# A nanobody against an Actinomycetes plasmid stabilization protein

The surface covered by this nanobody combined a strand near the target's N terminus with neighbouring helices, offering exposed backbone, hydrophobic side chains and charges of both signs. The target was a plasmid stabilization protein from Actinomycetes. Every structure here was computed, and every verdict on binding came from scoring those models, with nothing measured.

Target sequence: MTYKVEIARRAAKVVTSLDKPVRRRVLAAIEALADDPRPPGCKKLAGADNAWRVRAAKDYRIVYEIHDQVLLVTVIDVGHRREIYR

Starting nanobody: QVQLVESGGGLVQAGGSLRLSCAASGSIFFVLRMGWYRQAPGKERELVAAINILGITNYADSVKGRFTISRDNAKNTVYLQMNSLKPEDTAVYYCNFRPLLISSSTATEYDYWGKGTPVTVSS

Computed backbone of the complex, before any changes:
């Protein structure tokens, strides 16, 4: 079963600003969420209603929502592990 | 609005080769996955080959070793090199792009599909 994947505008701006090798790895990690939105190493973030996190490109994190009813993943934040907010 | 345009189909004798191309018209943020599907009359549409943004590929068993998928990210174009064609490869071939869409004011569709390009392999 495959989820649709979309990205919030703030996160899209971050992805656009990444160096090409990092961007490709982040995009590949985002694509993989379509096939498995809860991969090994994902964490549900405390204090948020529907926020999950996975690692990408060694030092980057992808924060996303899972909407099982409509088979949708929404990437809400992308950032370096020391700079990502939540 | 984004449209996918396939080219390269046609009639070829068994054992021959064809190269399919599919390019997007219009602007796409990023394309996460590109692929080719085919549908023969009276059959369900089936995946032929797919390739992600890192270049990792997936092929149907029936085409492994004969078909090669590739993509050009700068041109938003996907290719399918089809060698050693067989009559059972006869079908309409469709390209498929899975974009990464920006959520709040983006397109109403998640995947883009081409209209298809027919391939006929004669014996």
């Amino acid at each position: 079963m495959t989820y649709k994947v979309e990205i919030a505008r703030r996160a899209a701006k971050v992805v656009t600003s990444l160096d090409k090798p990092v961007r490709r790895r982040v995009l590949a990690a985002i694509e993989a969420l379509a096939d498995d939105p809860r991969p090994p190493g994902c964490k549900k973030l405390a204090g948020a209603d529907n926020a999950w996190r996975v690692r990408a490109a060694k030092d980057y994190r992808i924060v996303y929502e899972i909407h099982d009813q409509v088979l949708l993943v929404t990437v809400i934040d992308v950032g370096h592990r020391r700079e990502i907010y939540r | 609005q984004v449209q996918l345009v396939e080219s390269g189909g046609g009639l070829v004798q068994a054992g021959g080769s064809l190269r399919l191309s599919c390019a997007a018209s219009g602007s796409i943020f990023f394309v996460l996955r590109m692929g080719w599907y085919r549908q023969a009359p009276g059959k369900e549409r089936e995946l032929v080959a797919a390739i992600n943004i890192l270049g990792i590929t997936n092929y149907a068993d029936s085409v492994k070793g004969r078909f090669t998928i590739s993509r050009d990210n700068a041109k938003n174009t996907v290719y399918l090199q089809m060698n050693s064609l067989k009559p059972e490869d006869t079908a309409v071939y469709y390209c498929n792009f899975r974009p990464l869409l920006i959520s709040s004011s983006t397109a109403t569709e998640y995947d883009y599909w081409g209209k298809g390009t027919p391939v006929t392999v004669s014996s």

Numbering ran sequentially along each chain, without an antibody numbering scheme. At the outset, the nanobody's CDR1 and CDR2 lay mainly against the target's helices, while CDR3 followed the strand from Val5 to Ile7. Each variant was built from, and compared with, the best design up to that point, called the reference. All changes were in the nanobody.

## 1. F30L + R33G + Y110K + D111E

In CDR1, Phe30 lay against the target's Val15, Arg23 and Leu27, and Arg33 grazed its Glu31. In CDR3, Tyr110 met target Lys4, while Asp111 had no regular partner.

Predicted binding was greatly reduced. The complex could not be modelled reliably, leaving no contacts to show which change was responsible.

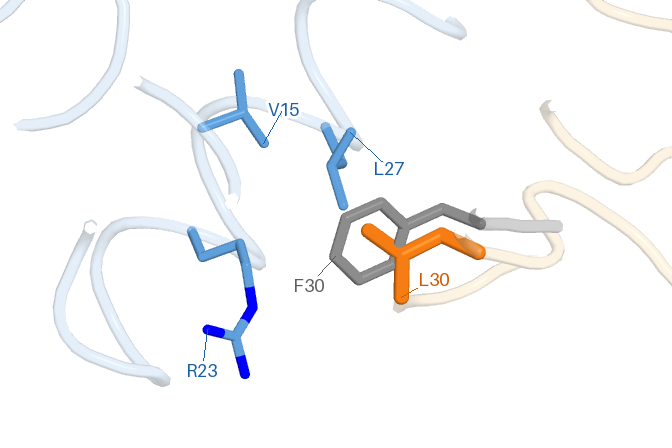
F30L beside target Val15, Arg23 and Leu27, with the old side chain in gray, the new one in orange and target residues in blue. Only one of the repeated predictions is pictured each time, with dashes for its possible hydrogen bonds; some don't hold up in repeat predictions, and the text doesn't count them.

## 2. I53V + L100I + S103I + A107G

Ile53 in CDR2 touched the target's Leu27 and Ala28. In CDR3, Leu100 covered target Val5, Glu6, Ile7 and Ile30, Ser103 met Glu6 and hydrogen-bonded to the Ile7 backbone, and Ala107 stayed clear.

This variant was superior by the score and became the reference, carrying all four changes forward. Ile103 kept the backbone bond and lay against target Glu6, Ile7, Ala8 and Thr74. Val53 added a backbone hydrogen bond to target Glu31, whereas Ile100 touched only Val5 and Ile7. Greater hydrophobic coverage of the strand may have helped, but no change was tested alone.

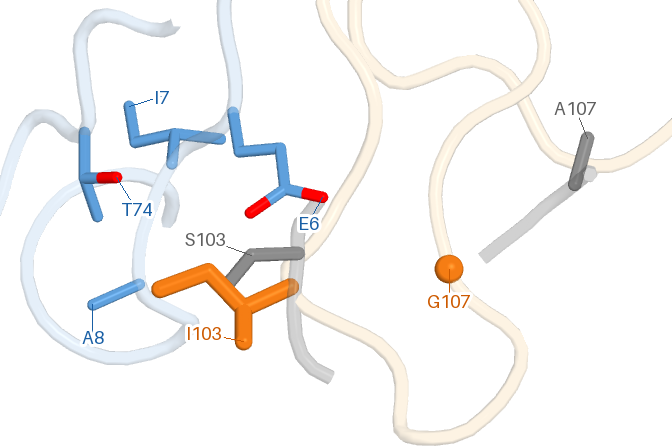
S103I and A107G, with target Glu6, Ile7, Ala8 and Thr74.

## 3. N52G

Asn52 in CDR2 only brushed the target's Glu31.

Removing its side chain was predicted to be advantageous, and Gly52 joined the reference. It too only skimmed Glu31, but Leu32 and Ile100 now reached target Ile30, and Ile102 reached Ala12, while Arg33 lost a backbone bond to Glu31. Glycine's small size and flexibility perhaps let the surrounding loops settle better.

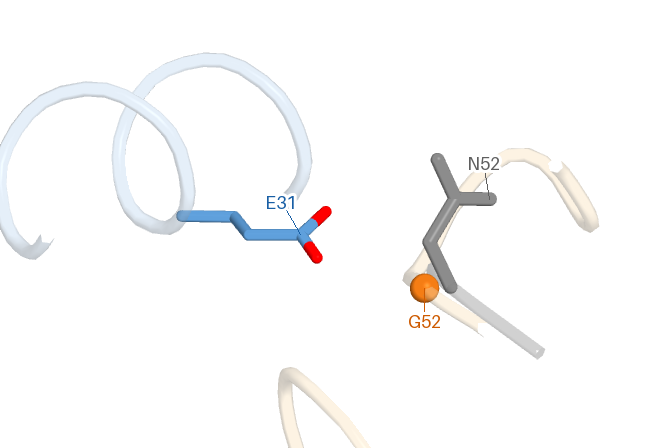
N52G next to target Glu31.

## 4. F30L + G55L + L101G + I103V

Phe30 rested on the target's Leu27, and Gly55 grazed its Arg24. Leu101 paired backbone to backbone with target Val5 and Ile7, and Ile103 covered Glu6, Ile7 and Ala8.

The result was far inferior by the score. Leu30, Gly101 and Val103 kept their predecessors' partners, and Leu55 found no lasting one. Elsewhere, contacts with target Ile30 and Ala28 and a bond to Arg24 were lost. Glycine may have loosened the CDR3 strand, or leucine strained CDR2, but these effects could not be separated.

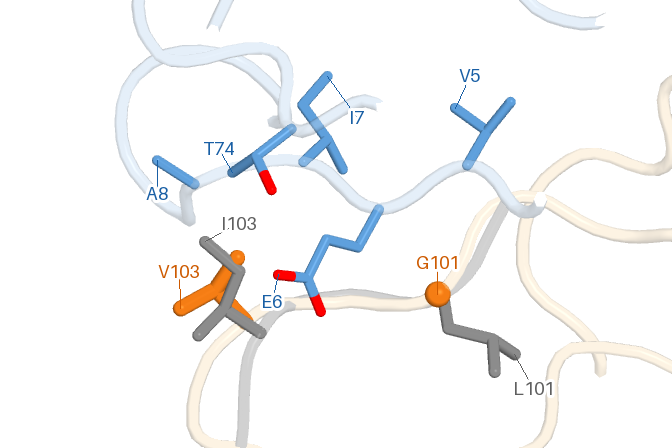
I103V and L101G along target Val5, Glu6, Ile7, Ala8 and Thr74.

## 5. F30M + R33V + L101F + I103L

Phe30 touched target Leu27, and Leu101 and Ile103 lined the target strand. In this reference, Arg33 formed salt bridges with the target's Glu31 and Asp35.

A weaker binder was expected from this combination. Met30 reached target Val15 and Arg23 as well, and Phe101 kept both backbone bonds, but Leu103 had less side-chain contact, missing Ile7. Val33 could not form salt bridges, one plausible cost among several.

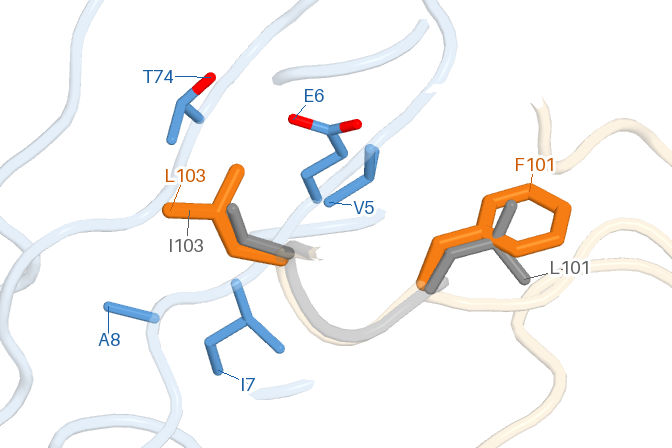
I103L and L101F along target Val5, Glu6, Ile7, Ala8 and Thr74.

## 6. R33T

Here only Arg33 changed, the CDR1 residue paired with the target's Glu31 and Asp35.

Predicted binding was reduced. Thr33 hydrogen-bonded to Glu31, but a short, neutral side chain apparently could not replace a long, positive one serving two carboxylates.

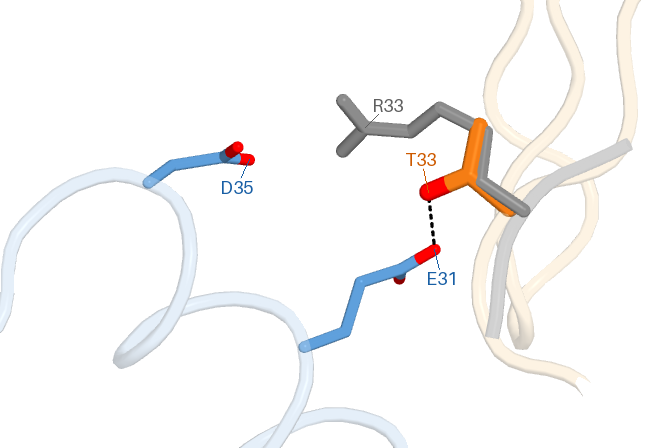
R33T facing target Glu31 and Asp35.

## 7. F29W + F30Y + R33T + L101I

Phe29 sat against the target's Ile7 and Ala12, and Phe30 against its Leu27. Arg33 supplied the salt bridges and Leu101 the strand pairing.

The set was predicted to be damaging. Trp29 added target Val15, Tyr30 hydrogen-bonded to Arg23, and Ile101 touched Glu6, while Leu54 lost its bond to Arg24. Since R33T was unfavorable alone, the other three changes could not be judged individually, but their extra contacts did not rescue it.

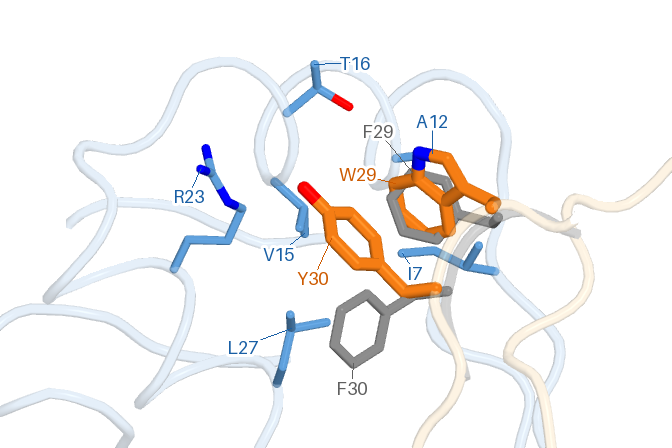
F29W and F30Y among target Ile7, Ala12, Val15, Thr16, Arg23 and Leu27.

## 8. S105L

Ser105 in CDR3 made no consistent contact with the target.

The leucine variant was inferior by the score. Leu105 also stayed off the target, so the contacts offered no explanation.

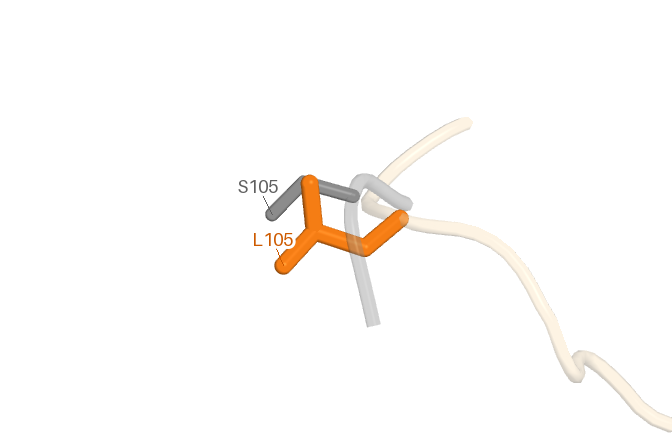
S105L, with no target residue near enough to draw.

## 9. E109K

This change reversed the charge of Glu109, a CDR3 residue with no regular target partner.

It was predicted to be tolerated, scoring about the same, and was not carried forward. Lys109 likewise found no partner, though Tyr110 gained contact with target Val5. Charge seemed to matter little at this spot.

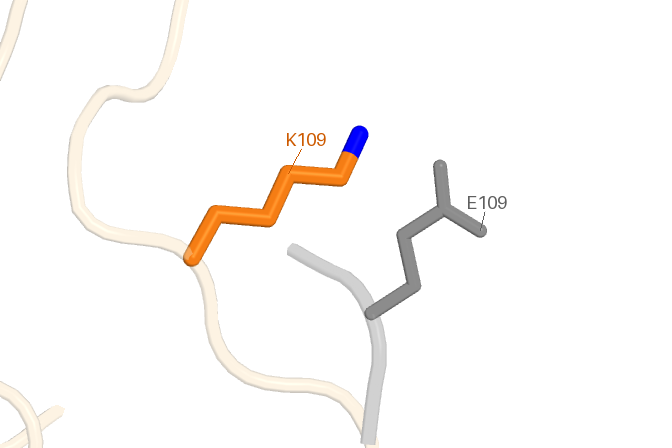
E109K, with the old binder laid onto the new pose and no target residue near enough to draw.

## 10. F29M

The ring of Phe29 in CDR1 lay against the target's Ile7 and Ala12.

With methionine there, predicted binding was reduced. Met29 lost Ile7 and only grazed Ala12. Phe30 picked up Ala12, but Ile102 lost it, and Leu54's bond to target Arg24 disappeared. A flexible chain probably filled this patch less well than a broad ring.

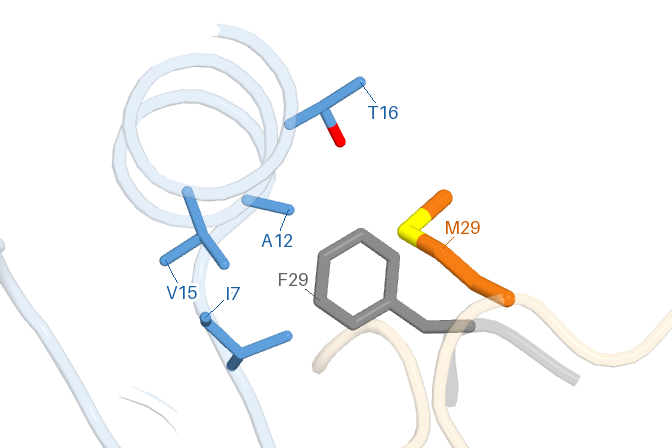
F29M near target Ile7, Ala12, Val15 and Thr16.

## 11. L32I

Leu32 in CDR1 spanned the target's strand and helix, touching Val5, Ile30 and Glu31.

Its isomer was expected to give a weaker binder. Ile32 retained only Glu31, losing both hydrophobic partners. Branching closer to the backbone likely put its bulk in the wrong place to reach them.

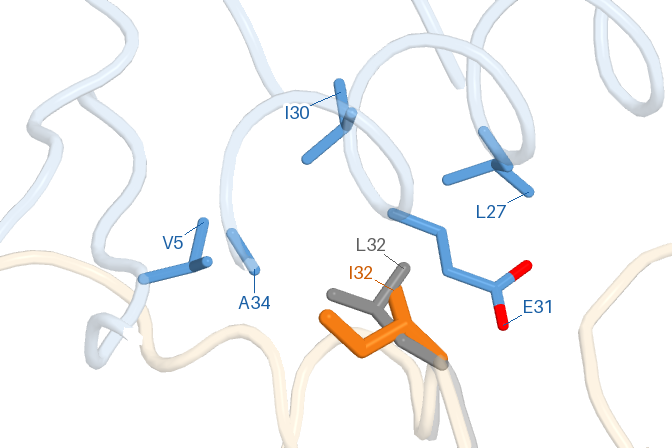
L32I near target Val5, Leu27, Ile30, Glu31 and Ala34.

## 12. R33E

Glutamate replaced Arg33, the partner of the target's acidic Glu31 and Asp35.

The reversal was predicted to be damaging. Both salt bridges vanished, Glu33 sat close to the like-charged Glu31, and Ile100 lost target Ile30. Together with the threonine result, this suggested a preference for positive charge here.

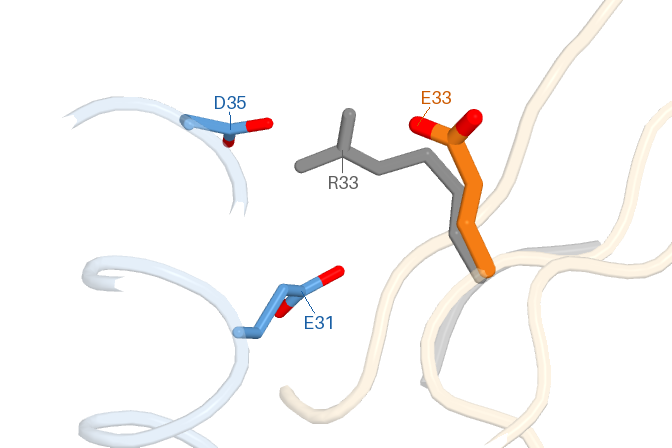
R33E facing target Glu31 and Asp35.

## 13. F29N + R33M + L54F + P99S

Phe29 covered target Ile7 and Ala12, and Arg33 paired with the target's acids. Leu54 lay against target Arg24 and Ala28, with a backbone bond to Arg24, while Pro99 brushed Val5.

Predicted binding was sharply reduced, and no dependable placement emerged. Losing both the ring and the positive charge was a likely burden, though the individual contributions remained unknown.

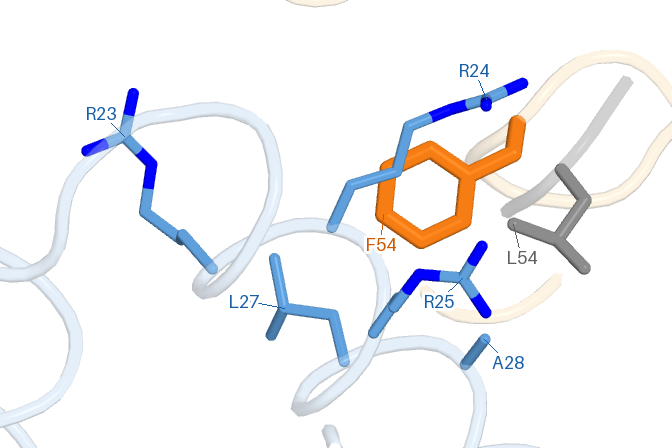
L54F, with the variant laid onto the earlier design's pose, near target Arg23, Arg24, Arg25, Leu27 and Ala28.

## 14. F29L

Leucine took the place of Phe29, whose ring touched the target's Ile7 and Ala12.

By the score, this variant was inferior. Leu29 merely skimmed target Ala12 and Thr16, although Phe30 gained Ala12. Like methionine, leucine missed Ile7, suggesting that size and shape mattered beyond hydrophobicity.

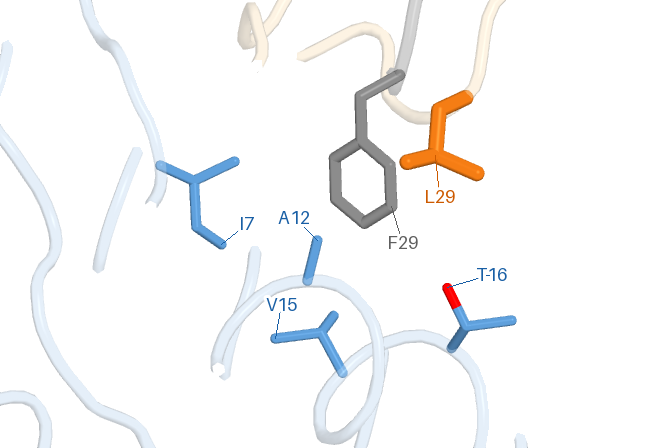
F29L near target Ile7, Ala12, Val15 and Thr16.

## 15. F29L + L32I + V53R + L54K

Phe29 and Leu32 touched hydrophobic target residues including Ile7 and Ile30. In CDR2, Val53 lay against the target's Leu27, Ala28 and Glu31, and Leu54 against its Arg24 and Ala28.

This was expected to be a much weaker binder, and its position on the target was uncertain. Both CDR1 changes were unfavorable alone. Two positive charges near target Arg24 may have added to the cost.

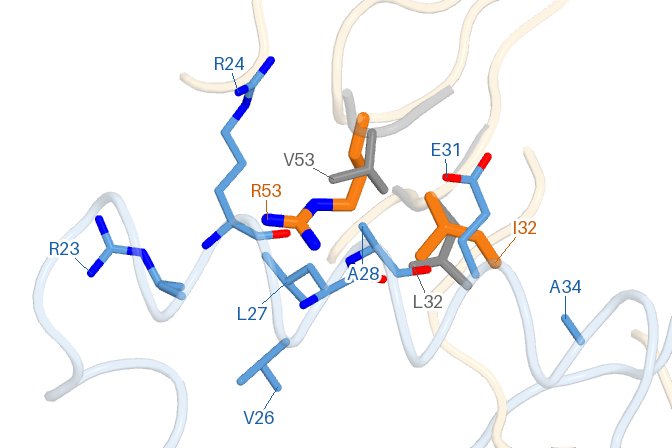
V53R and L32I, with the variant laid onto the earlier design's pose, near target Arg24, Leu27, Ala28, Glu31 and Ala34.

## 16. F29L + I100L + L101R + I103V

Phe29 met target Ile7 and Ala12, and Ile100 covered Val5, Glu6, Ile7 and Ile30. Leu101 and Ile103 formed backbone bonds to the target strand.

The combination was predicted to be damaging. Leu100 and Val103 kept the same partners, while Arg101 gained a salt bridge to target Glu6 but lost the bond to Val5. Leu29 only grazed target Thr16, and Leu32 lost Ile30. F29L could have accounted for the decline, leaving the new salt bridge's value unresolved.

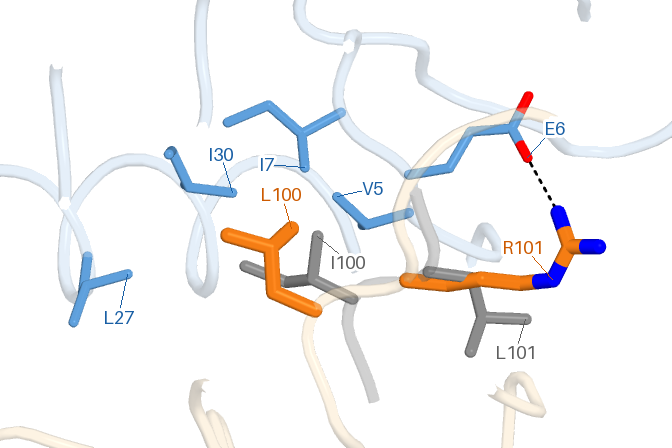
I100L and L101R near target Val5, Glu6, Ile7, Leu27 and Ile30.

## 17. F29L + R33Y + I100T + L101V

Phe29 and Ile100 shared the target's Ile7, Arg33 engaged its Glu31 and Asp35, and Leu101 paired with its strand.

The variant proved far inferior by the score, with no trustworthy model of the complex. Losing the ring and the charge while making position 100 polar plausibly weakened several anchors at once.

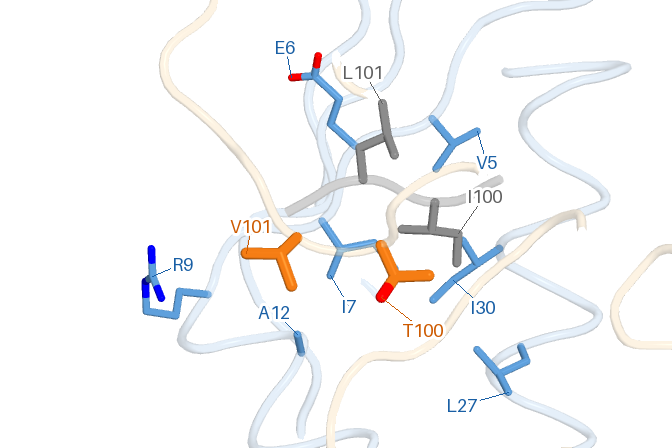
I100T and L101V near target Val5, Glu6, Ile7, Ala12, Leu27 and Ile30.

## 18. V53T

Val53 rested against the target's Leu27, Ala28 and Glu31, with a backbone hydrogen bond to Glu31.

Predicted binding was reduced with threonine. Thr53 kept Leu27, Ala28 and the backbone bond, and exchanged its nonpolar contact with Glu31 for another hydrogen bond. That bond may not have repaid the cost of taking a hydroxyl out of water beside hydrophobic residues.

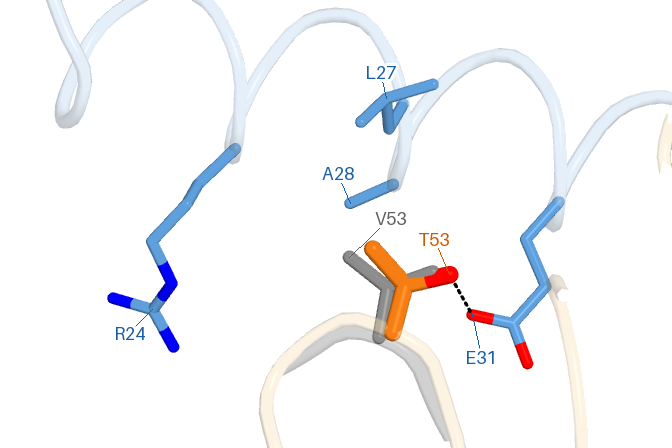
V53T near target Arg24, Leu27, Ala28 and Glu31.

## What the predictions favored

The overall best was variant 3, carrying N52G + I53V + L100I + S103I + A107G. It was far superior to the start by the score, and its interface was modelled with confidence.

Final nanobody: QVQLVESGGGLVQAGGSLRLSCAASGSIFFVLRMGWYRQAPGKERELVAAIGVLGITNYADSVKGRFTISRDNAKNTVYLQMNSLKPEDTAVYYCNFRPILIISSTGTEYDYWGKGTPVTVSS

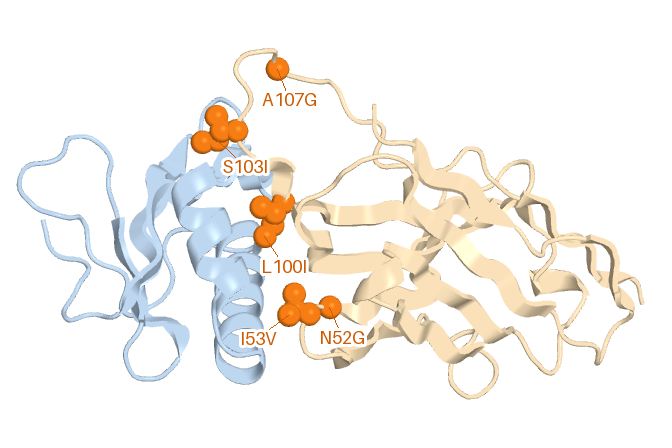
The final complex, with the target in pale blue, the binder in pale orange and side chains that differ from the start as orange spheres.

Along the target's strand, the predictions favored a CDR3 that paired its backbone with Val5 and Ile7 through positions 101 and 103, with hydrophobic side chains at 100, 102 and 103. Isoleucine served at all three, though none was tested in isolation.

In CDR1, they favored an aromatic ring at 29 for target Ile7 and Ala12, leucine at 32 for Val5 and Ile30, and arginine at 33 for Glu31 and Asp35. Against the target helix bearing Arg24, Leu27 and Ala28, the best design offered nonpolar Phe30, Val53 and Leu54, with a glycine beside them at 52.

The changes to avoid, by these predictions, were methionine or leucine at 29, isoleucine at 32, loss or reversal of the charge at 33, a hydroxyl at 53 and, for reasons the contacts left unclear, leucine at 105.